Mutational analysis of a minibinder against a Streptomyces helicase-associated domain-containing protein

The surface covered by the binder, on a helicase-associated domain-containing protein from Streptomyces, consisted of an aromatic patch near the amino terminus and a broad, arginine-rich stretch of helices and loops beside a short strand. An 80-residue helical minibinder was mutated against it, each mutant being made from, and compared with, the best design up to that point, termed the working design. All structures and effects on binding described here were predicted by computation, and none was measured in the laboratory.

Target sequence: MSQFRRCWQAERGPRLFERGLAAARQCREREGSLEDVPRKRVETIVDDAGVEQTIKLGVWLTNQRSRRGTLTEERAAALNELGIRWL

Starting binder sequence: SAFREMVNIVEQLFQADEDLADKMIERLLDILEKYPKEIPEVIKLLEKHFKKHEEEDLSYEELEKLAEKIIEEIEKKLAQ

This is the structural model for those sequences.
Amino acid sequence: MSQFRRCWQAERGPRLFERGLAAARQCREREGSLEDVPRKRVETIVDDAGVEQTIKLGVWLTNQRSRRGTLTEERAAALNELGIRWL
Amino acid sequence: SAFREMVNIVEQLFQADEDLADKMIERLLDILEKYPKEIPEVIKLLEKHFKKHEEEDLSYEELEKLAEKIIEEIEKKLAQ
Repeated sequence: MSQFRRCWQAERGPRLFERGLAAARQCREREGSLEDVPRKRVETIVDDAGVEQTIKLGVWLTNQRSRRGTLTEERAAALNELGIRWL
Repeated sequence: SAFREMVNIVEQLFQADEDLADKMIERLLDILEKYPKEIPEVIKLLEKHFKKHEEEDLSYEELEKLAEKIIEEIEKKLAQ
């Protein structure tokens, strides 16, 4: 097993979902809802390390809706809490 | 590190689809087991595609096709 694979196994996690969720939460707090987020919406968040991350929030939300049937219960609940419109 | 840089580029490029990003990284790891000294060339090719698609809002299906295209390009380049 290569050193790269060992690093990946030690570091992998739900980083992209958490970034998308943080971007969605930030947008909802600013605008009051996620109902009218256009597909082109870009949101900039600051991650746990203090680094700015640019998130294509409109595309991300569309992909969560498209993959609704494959989301874990935990992920679906987090999105429901933020008020995602599934349809 | 070069590995972290590679992962960051993949995550930015495929940020809308975590499962695809993870699968992409696993495939790149398989390639790097065969070509362990070629991670700088892998990064160069990934950066090229990131810059090309930075302003595009690709669908899930388009991202899947892009991932396959990038992997094929990397494999072809490294086999030379």

Mutation of glutamate 18 to aspartate, in the binder's second helix, was strongly disfavored by the calculation. The glutamate had lain against target Pro14 and Leu16, hydrogen-bonded to the backbone of Leu16 and Phe17, and formed a salt bridge with Arg75. Aspartate kept the Leu16 packing and the salt bridge but lost the rest, suggesting that a side chain one methylene shorter could not reach the target backbone.

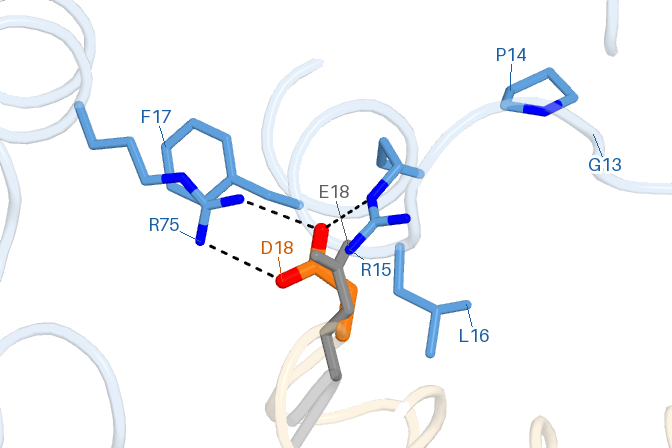
Glutamate 18 to aspartate near target Pro14, Leu16, Phe17 and Arg75, with the old side chain gray, the new one orange and target residues blue. Dashes in these pictures mark polar contacts in a single prediction; only those that persist from model to model count as bonds in the text.

Further along that helix, aspartate 22 to isoleucine was disfavored. Either side chain rested on target Trp8, so the added hydrophobicity brought no new partner. Meanwhile, nearby binder Glu26 lost its salt bridge with target Arg5 and its hydrogen bond to Trp8, a disturbance that may have outweighed gains elsewhere.

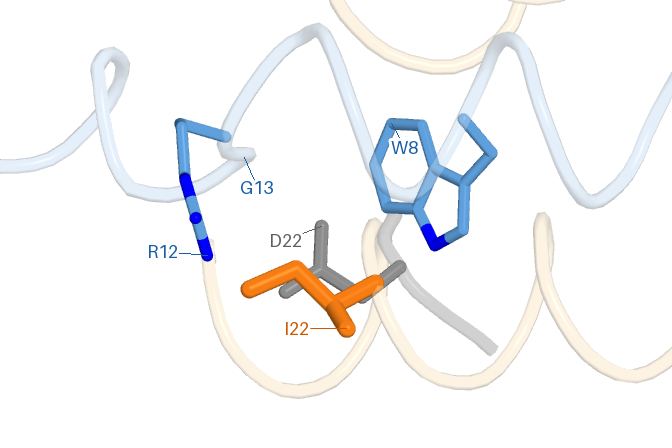
Aspartate 22 to isoleucine, with target Trp8, Arg12 and Gly13.

The calculation strongly disfavored aspartate 17 to leucine, in the loop joining the binder's first two helices. A salt bridge with target Arg67 gave way to packing against Asn63, and binder Gln15, Ala16 and Glu18 each gave up hydrogen bonding to the target. The leucine appeared both to remove a complementary charge and to unsettle its neighbors.

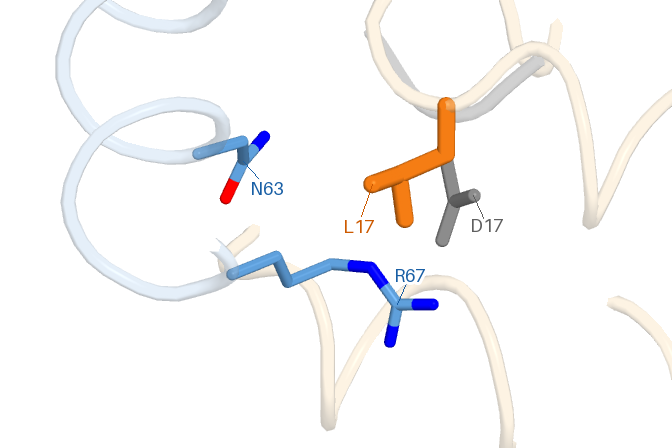
Aspartate 17 to leucine, with target Asn63 and Arg67.

Glutamate 56 to lysine, in the loop after the binder's third helix, was disfavored. The backbone hydrogen bond from this position to target Lys56 survived, but adjacent binder Asp57 lost its backbone hydrogen bond to target Arg39 and its salt bridge with Lys40. A positive charge was probably ill suited to a loop facing such basic residues.

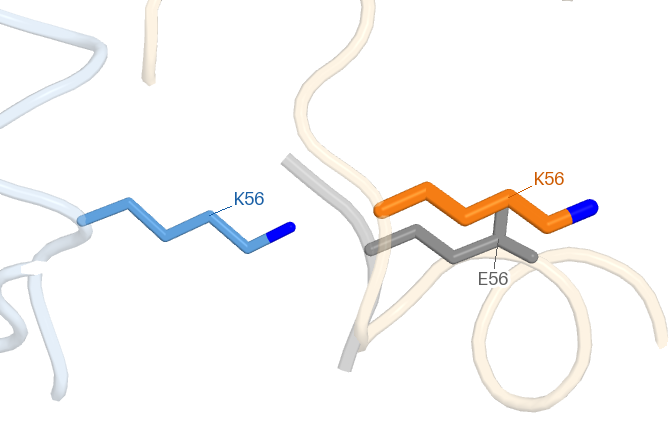
Binder glutamate 56 to lysine, beside the target's own Lys56.

Leucine 29 to isoleucine, in the second helix, was favored by the calculation and became part of the working design. Both isomers sat against target Phe4, Arg5 and Trp8. Binder Glu33 gained a hydrogen bond and packing with target Ser2, whereas binder Glu26 lost its bonds to Arg5 and Trp8, and binder Asp19 its salt bridge with Arg67. Branching nearer the backbone may have fitted the aromatic patch better, though these mixed changes did not establish a cause.

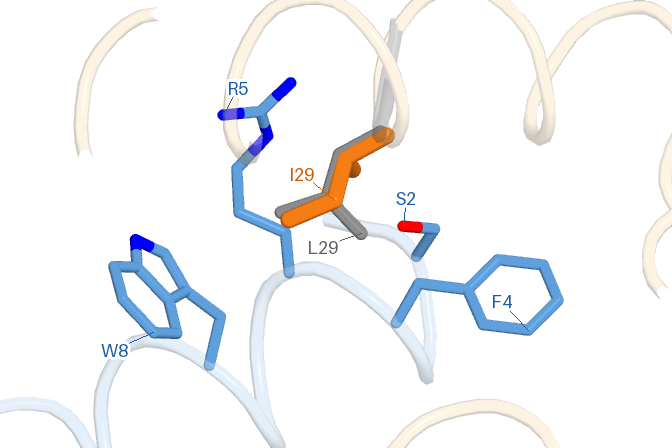
Leucine 29 to isoleucine, with target Ser2, Phe4, Arg5 and Trp8.

In the binder's first helix, glutamate 11 to lysine was strongly disfavored. The glutamate had paired with target Arg15 and Arg19 while leaning on Leu16, but the mutant could not be placed reliably on the target. Repulsion between the lysine and those arginines was a plausible cause.

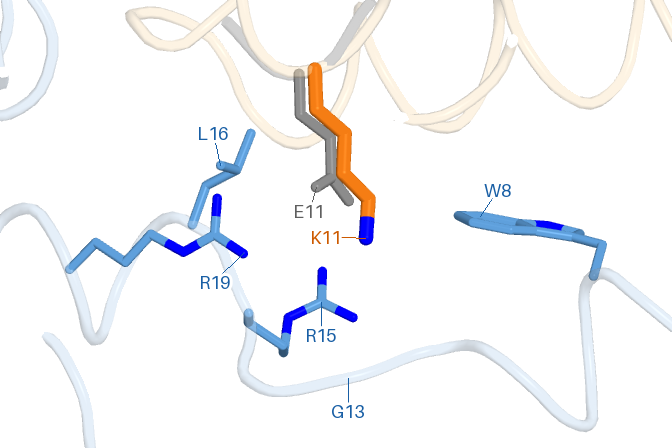
Glutamate 11 to lysine, with target Trp8, Arg15, Leu16 and Arg19.

Mutating the same glutamate 11 to glutamine left the prediction essentially unchanged, and the working design retained glutamate. Glutamine, similar in length but uncharged, preserved the contact with target Leu16 without the salt bridges to Arg15 and Arg19. Those bridges thus seemed dispensable, implying that lysine had done more harm than simply removing them.

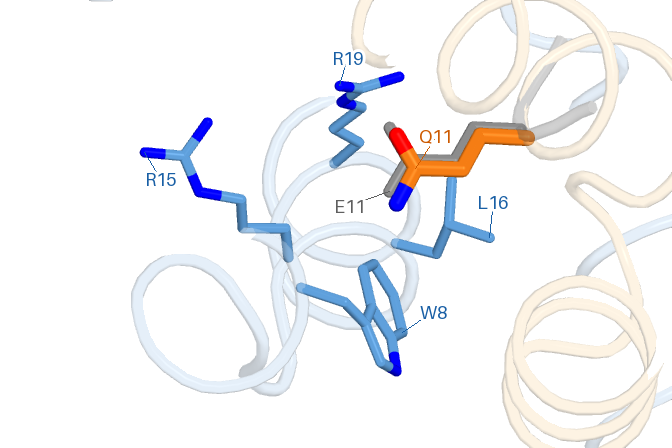
Glutamate 11 to glutamine, with target Trp8, Arg15, Leu16 and Arg19.

Aspartate 17 to histidine was strongly disfavored. In the working design this loop aspartate only grazed target Asn63 and Arg67, and histidine found no consistent partner. Neighboring binder Glu18 gained a salt bridge with target Arg67 but lost its hydrogen bonds to the backbone of Leu16 and Phe17. Together with the leucine mutant, this suggested that Asp17 helped to position the residues around it.

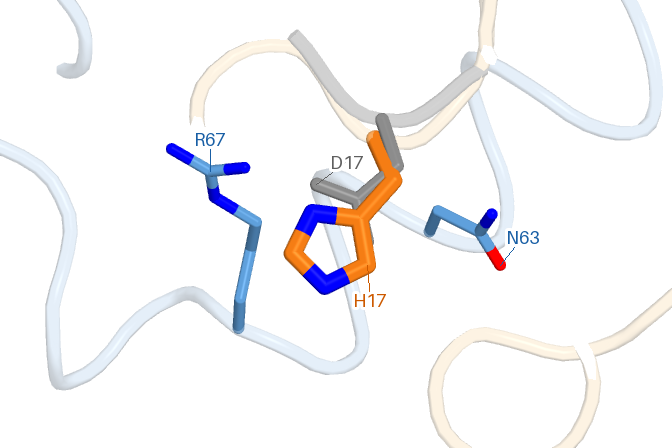
Aspartate 17 to histidine, with target Asn63 and Arg67.

The calculation disfavored proline 36 to tyrosine, in the loop after the second helix. Proline had made marginal contact with target Phe4, and the tyrosine ring did not settle against the target. Loss of proline's rigidity may have mattered, but the scattered changes elsewhere offered no clear explanation.

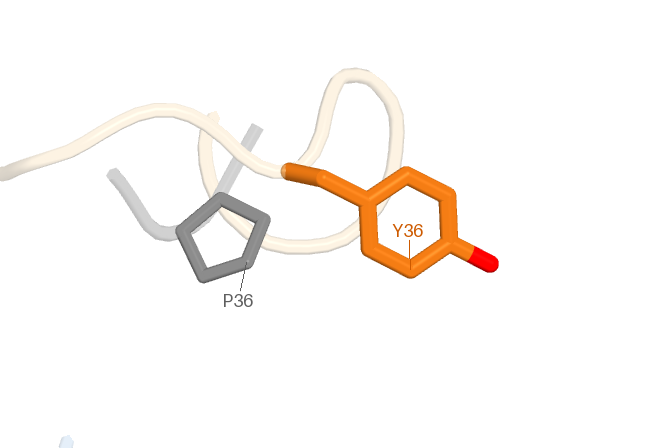
Proline 36 to tyrosine, with the old binder superimposed on the new pose and no target residue near enough to draw.

Aspartate 19 to glutamate, near the start of the second helix, was favored and was carried forward alongside Ile29. The aspartate had no persistent target contact in the working design, whereas glutamate formed a salt bridge with target Arg67. Since no other contact changed, the extra methylene most likely brought the carboxylate within reach of the arginine.

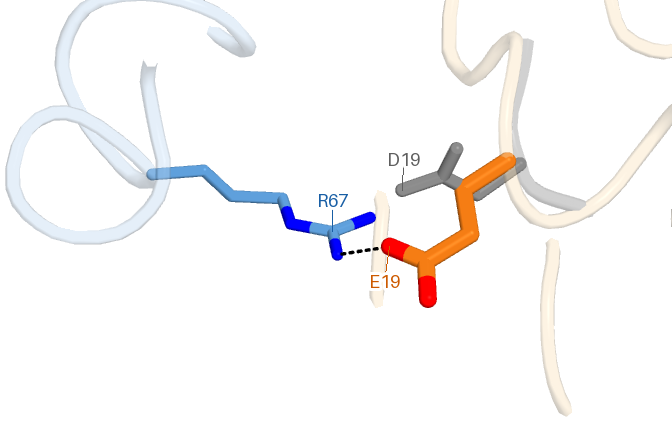
Aspartate 19 to glutamate, with target Arg67.

Glutamine 15 to phenylalanine, in the binder's first loop, was disfavored. The glutamine had hydrogen-bonded to the backbone of target Thr54 and Lys56, while the ring instead lay among Leu16, Arg19, Gly20, Ile55 and Trp60. Binder Glu56 also lost its backbone hydrogen bond to target Lys56. Even extensive nonpolar contact apparently could not replace hydrogen bonding to the target's strand.

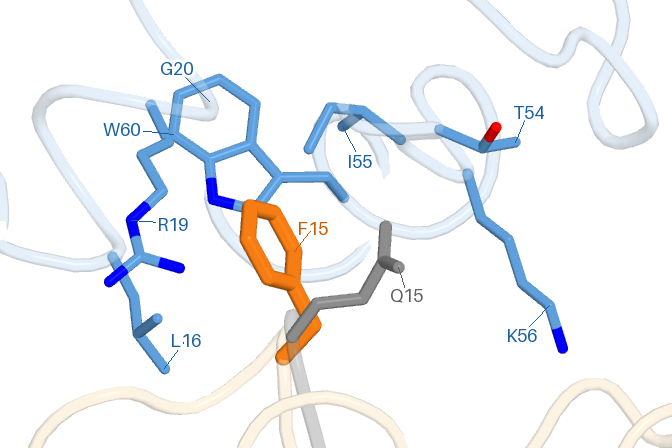
Glutamine 15 to phenylalanine, with target Leu16, Arg19, Thr54, Ile55, Lys56 and Trp60.

Leucine 58 to proline, in the loop before the fourth helix, was strongly disfavored by the calculation. Leucine had only brushed target Arg39 and Val59, and proline actually gained a backbone hydrogen bond to Arg39, so the local contacts did not account for the result. Proline's restricted backbone may have strained the loop, or the leucine may have supported the binder's own fold.

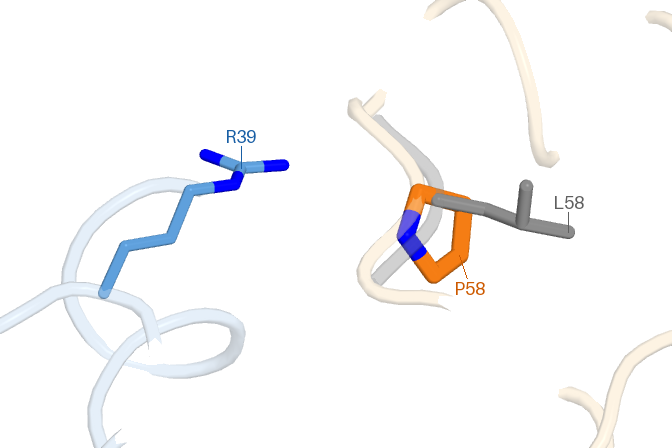
Leucine 58 to proline, with target Arg39.

In the same loop, serine 59 to asparagine was favored and joined Ile29 and Glu19 in the working design. Neither residue made more than glancing contact with target Arg39. Elsewhere, binder Ala16 gained a backbone hydrogen bond to target Gln64 and binder Glu64 a salt bridge with target Arg67, while binder Glu26 parted from target Arg12. The benefit was therefore probably indirect, perhaps arising from how the loop positioned the fourth helix.

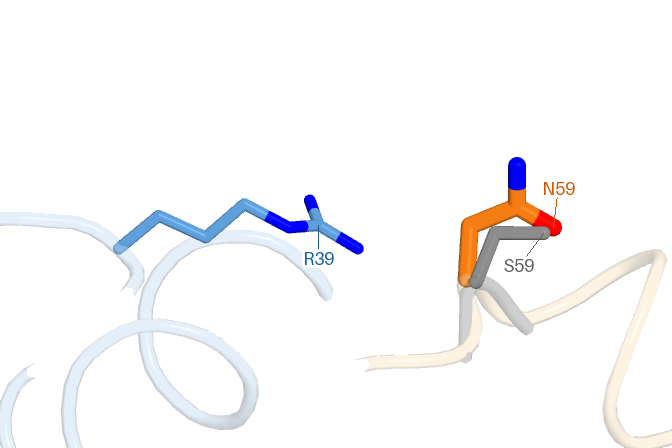
Serine 59 to asparagine, with target Arg39.

The calculation strongly disfavored leucine 58 to glutamate. Like leucine, the glutamate scarcely reached target Arg39, and it formed no salt bridge despite its complementary charge. Distant interactions were lost, including those of binder Ala16 with target Gln64 and binder Glu33 with target Arg5. That two such different replacements fared badly hinted at a structural role for Leu58 within the binder.

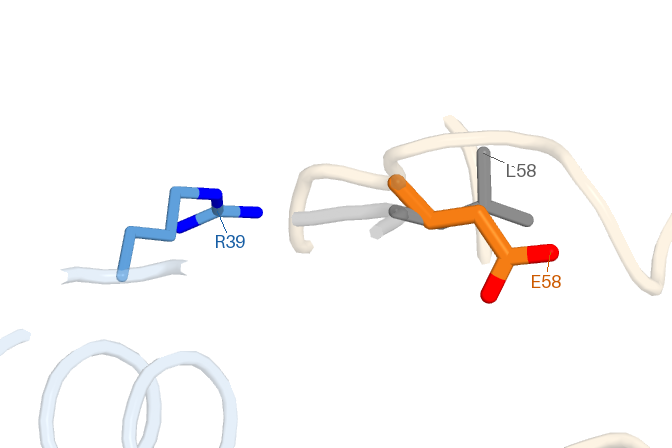
Leucine 58 to glutamate, with target Arg39.

Isoleucine 29 to glutamate, in the second helix, was strongly disfavored. Packing against target Phe4, Arg5 and Trp8 was exchanged for hydrogen bonds to Ser2 and a salt bridge with Arg5, and binder Phe3 also lost contact with target Trp8. The new polar interactions seemed poor compensation for withdrawing a hydrophobic side chain from the aromatic patch.

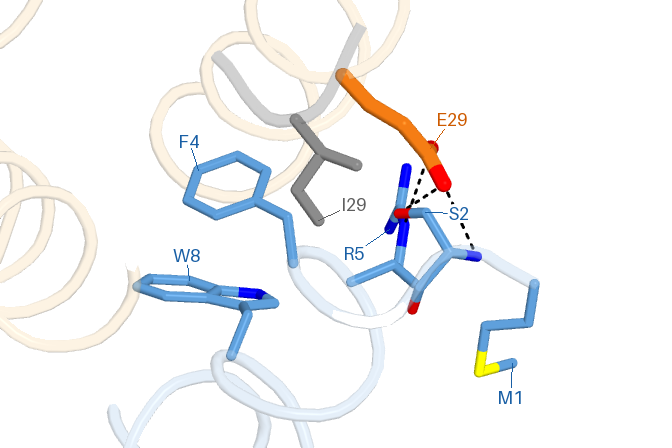
Isoleucine 29 to glutamate, with target Ser2, Phe4, Arg5 and Trp8.

In the first loop, alanine 16 to phenylalanine was strongly disfavored. Alanine had sat against target Asn63, with its backbone hydrogen-bonded to Asn63 and Gln64. Phenylalanine contacted target Val59, Trp60 and Asn63 but lacked those bonds, and binder Gln15 lost its hold on target Thr54 and Ile55. The bulky ring probably prevented the loop from seating closely.

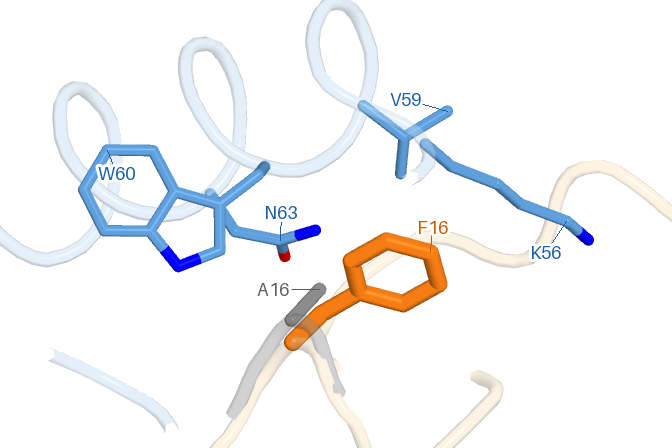
Alanine 16 to phenylalanine, with target Lys56, Val59, Trp60 and Asn63.

Glutamate 18 to arginine was strongly disfavored by the calculation. In the working design the glutamate formed salt bridges with target Arg15 and Arg75 and hydrogen bonds to the backbone of Leu16 and Phe17. No dependable complex was predicted for the mutant. Arginine would be expected to repel those basic residues, and its side chain could not replace a carboxylate as a hydrogen-bond acceptor.

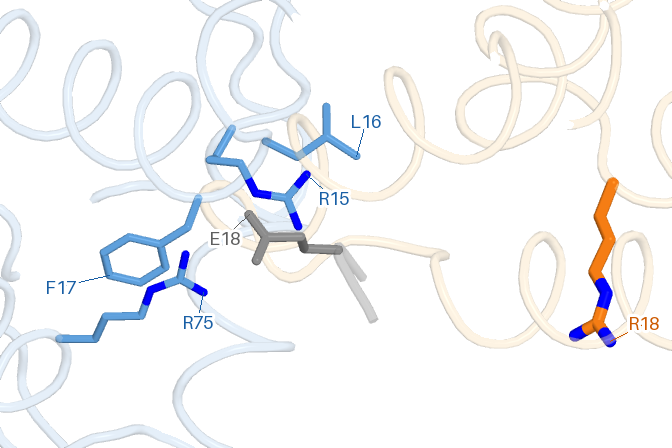
Glutamate 18 to arginine, with the mutant superimposed on the earlier design's pose beside target Arg15, Leu16, Phe17 and Arg75.

Glutamate 11 to aspartate, in the first helix, was strongly disfavored. Contact with target Leu16 remained, but the salt bridge moved from Arg19 to Arg15, which in turn lost its interactions with binder Glu18. The shorter acid may have drawn that arginine away from its partner. Given that glutamine had been tolerated, side-chain length appeared to matter more here than negative charge.

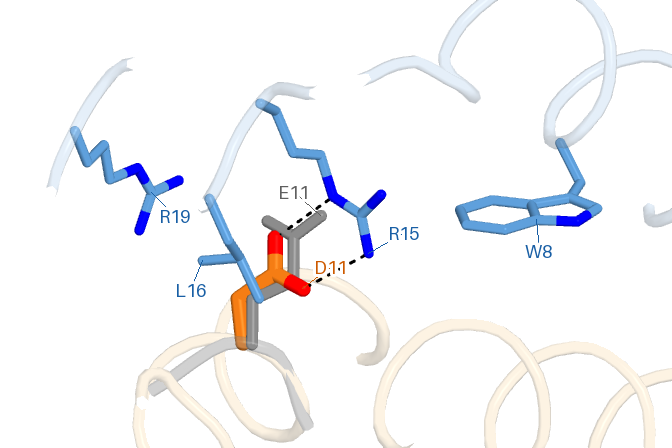
Glutamate 11 to aspartate, with target Trp8, Arg15, Leu16 and Arg19.

The best design overall combined leucine 29 to isoleucine, aspartate 19 to glutamate and serine 59 to asparagine. It was strongly favored over the starting binder, and its interface was predicted with confidence.

Final binder sequence: SAFREMVNIVEQLFQADEELADKMIERLIDILEKYPKEIPEVIKLLEKHFKKHEEEDLNYEELEKLAEKIIEEIEKKLAQ

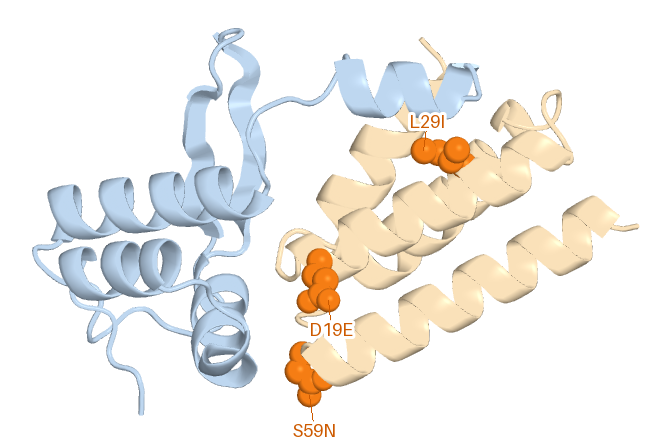
The final complex, with the target pale blue, the binder pale orange and side chains that differ from the start as orange spheres.

Taken together, the predictions favored a binder that met target Phe4 and Trp8 with hydrophobic side chains, supplied by Phe3, Val7, Ile25, Ile29, Leu32, Pro36 and Ile39, with isoleucine preferred to leucine at position 29. Against the basic surface they favored acids of sufficient reach: binder Glu18 for target Arg15, Arg75 and the backbone of Leu16 and Phe17, and binder Glu19 for target Arg67. Binder position 11 accepted glutamate or glutamine. The first loop fared best with a hydrogen-bonding Gln15, a small Ala16 and an acidic Asp17. The later loop, where binder Asp57 engaged target Arg39 and Lys56, fared best with Glu56, Leu58 and Asn59.

The predictions argued against positive charge at binder positions 11, 18 and 56, shortened acids at 11 and 18, an acid at 29, and bulky replacements at 15 to 17 or 22. They also counseled care with residues such as binder Pro36 and Leu58, which were costly to replace even when they made little contact with the target.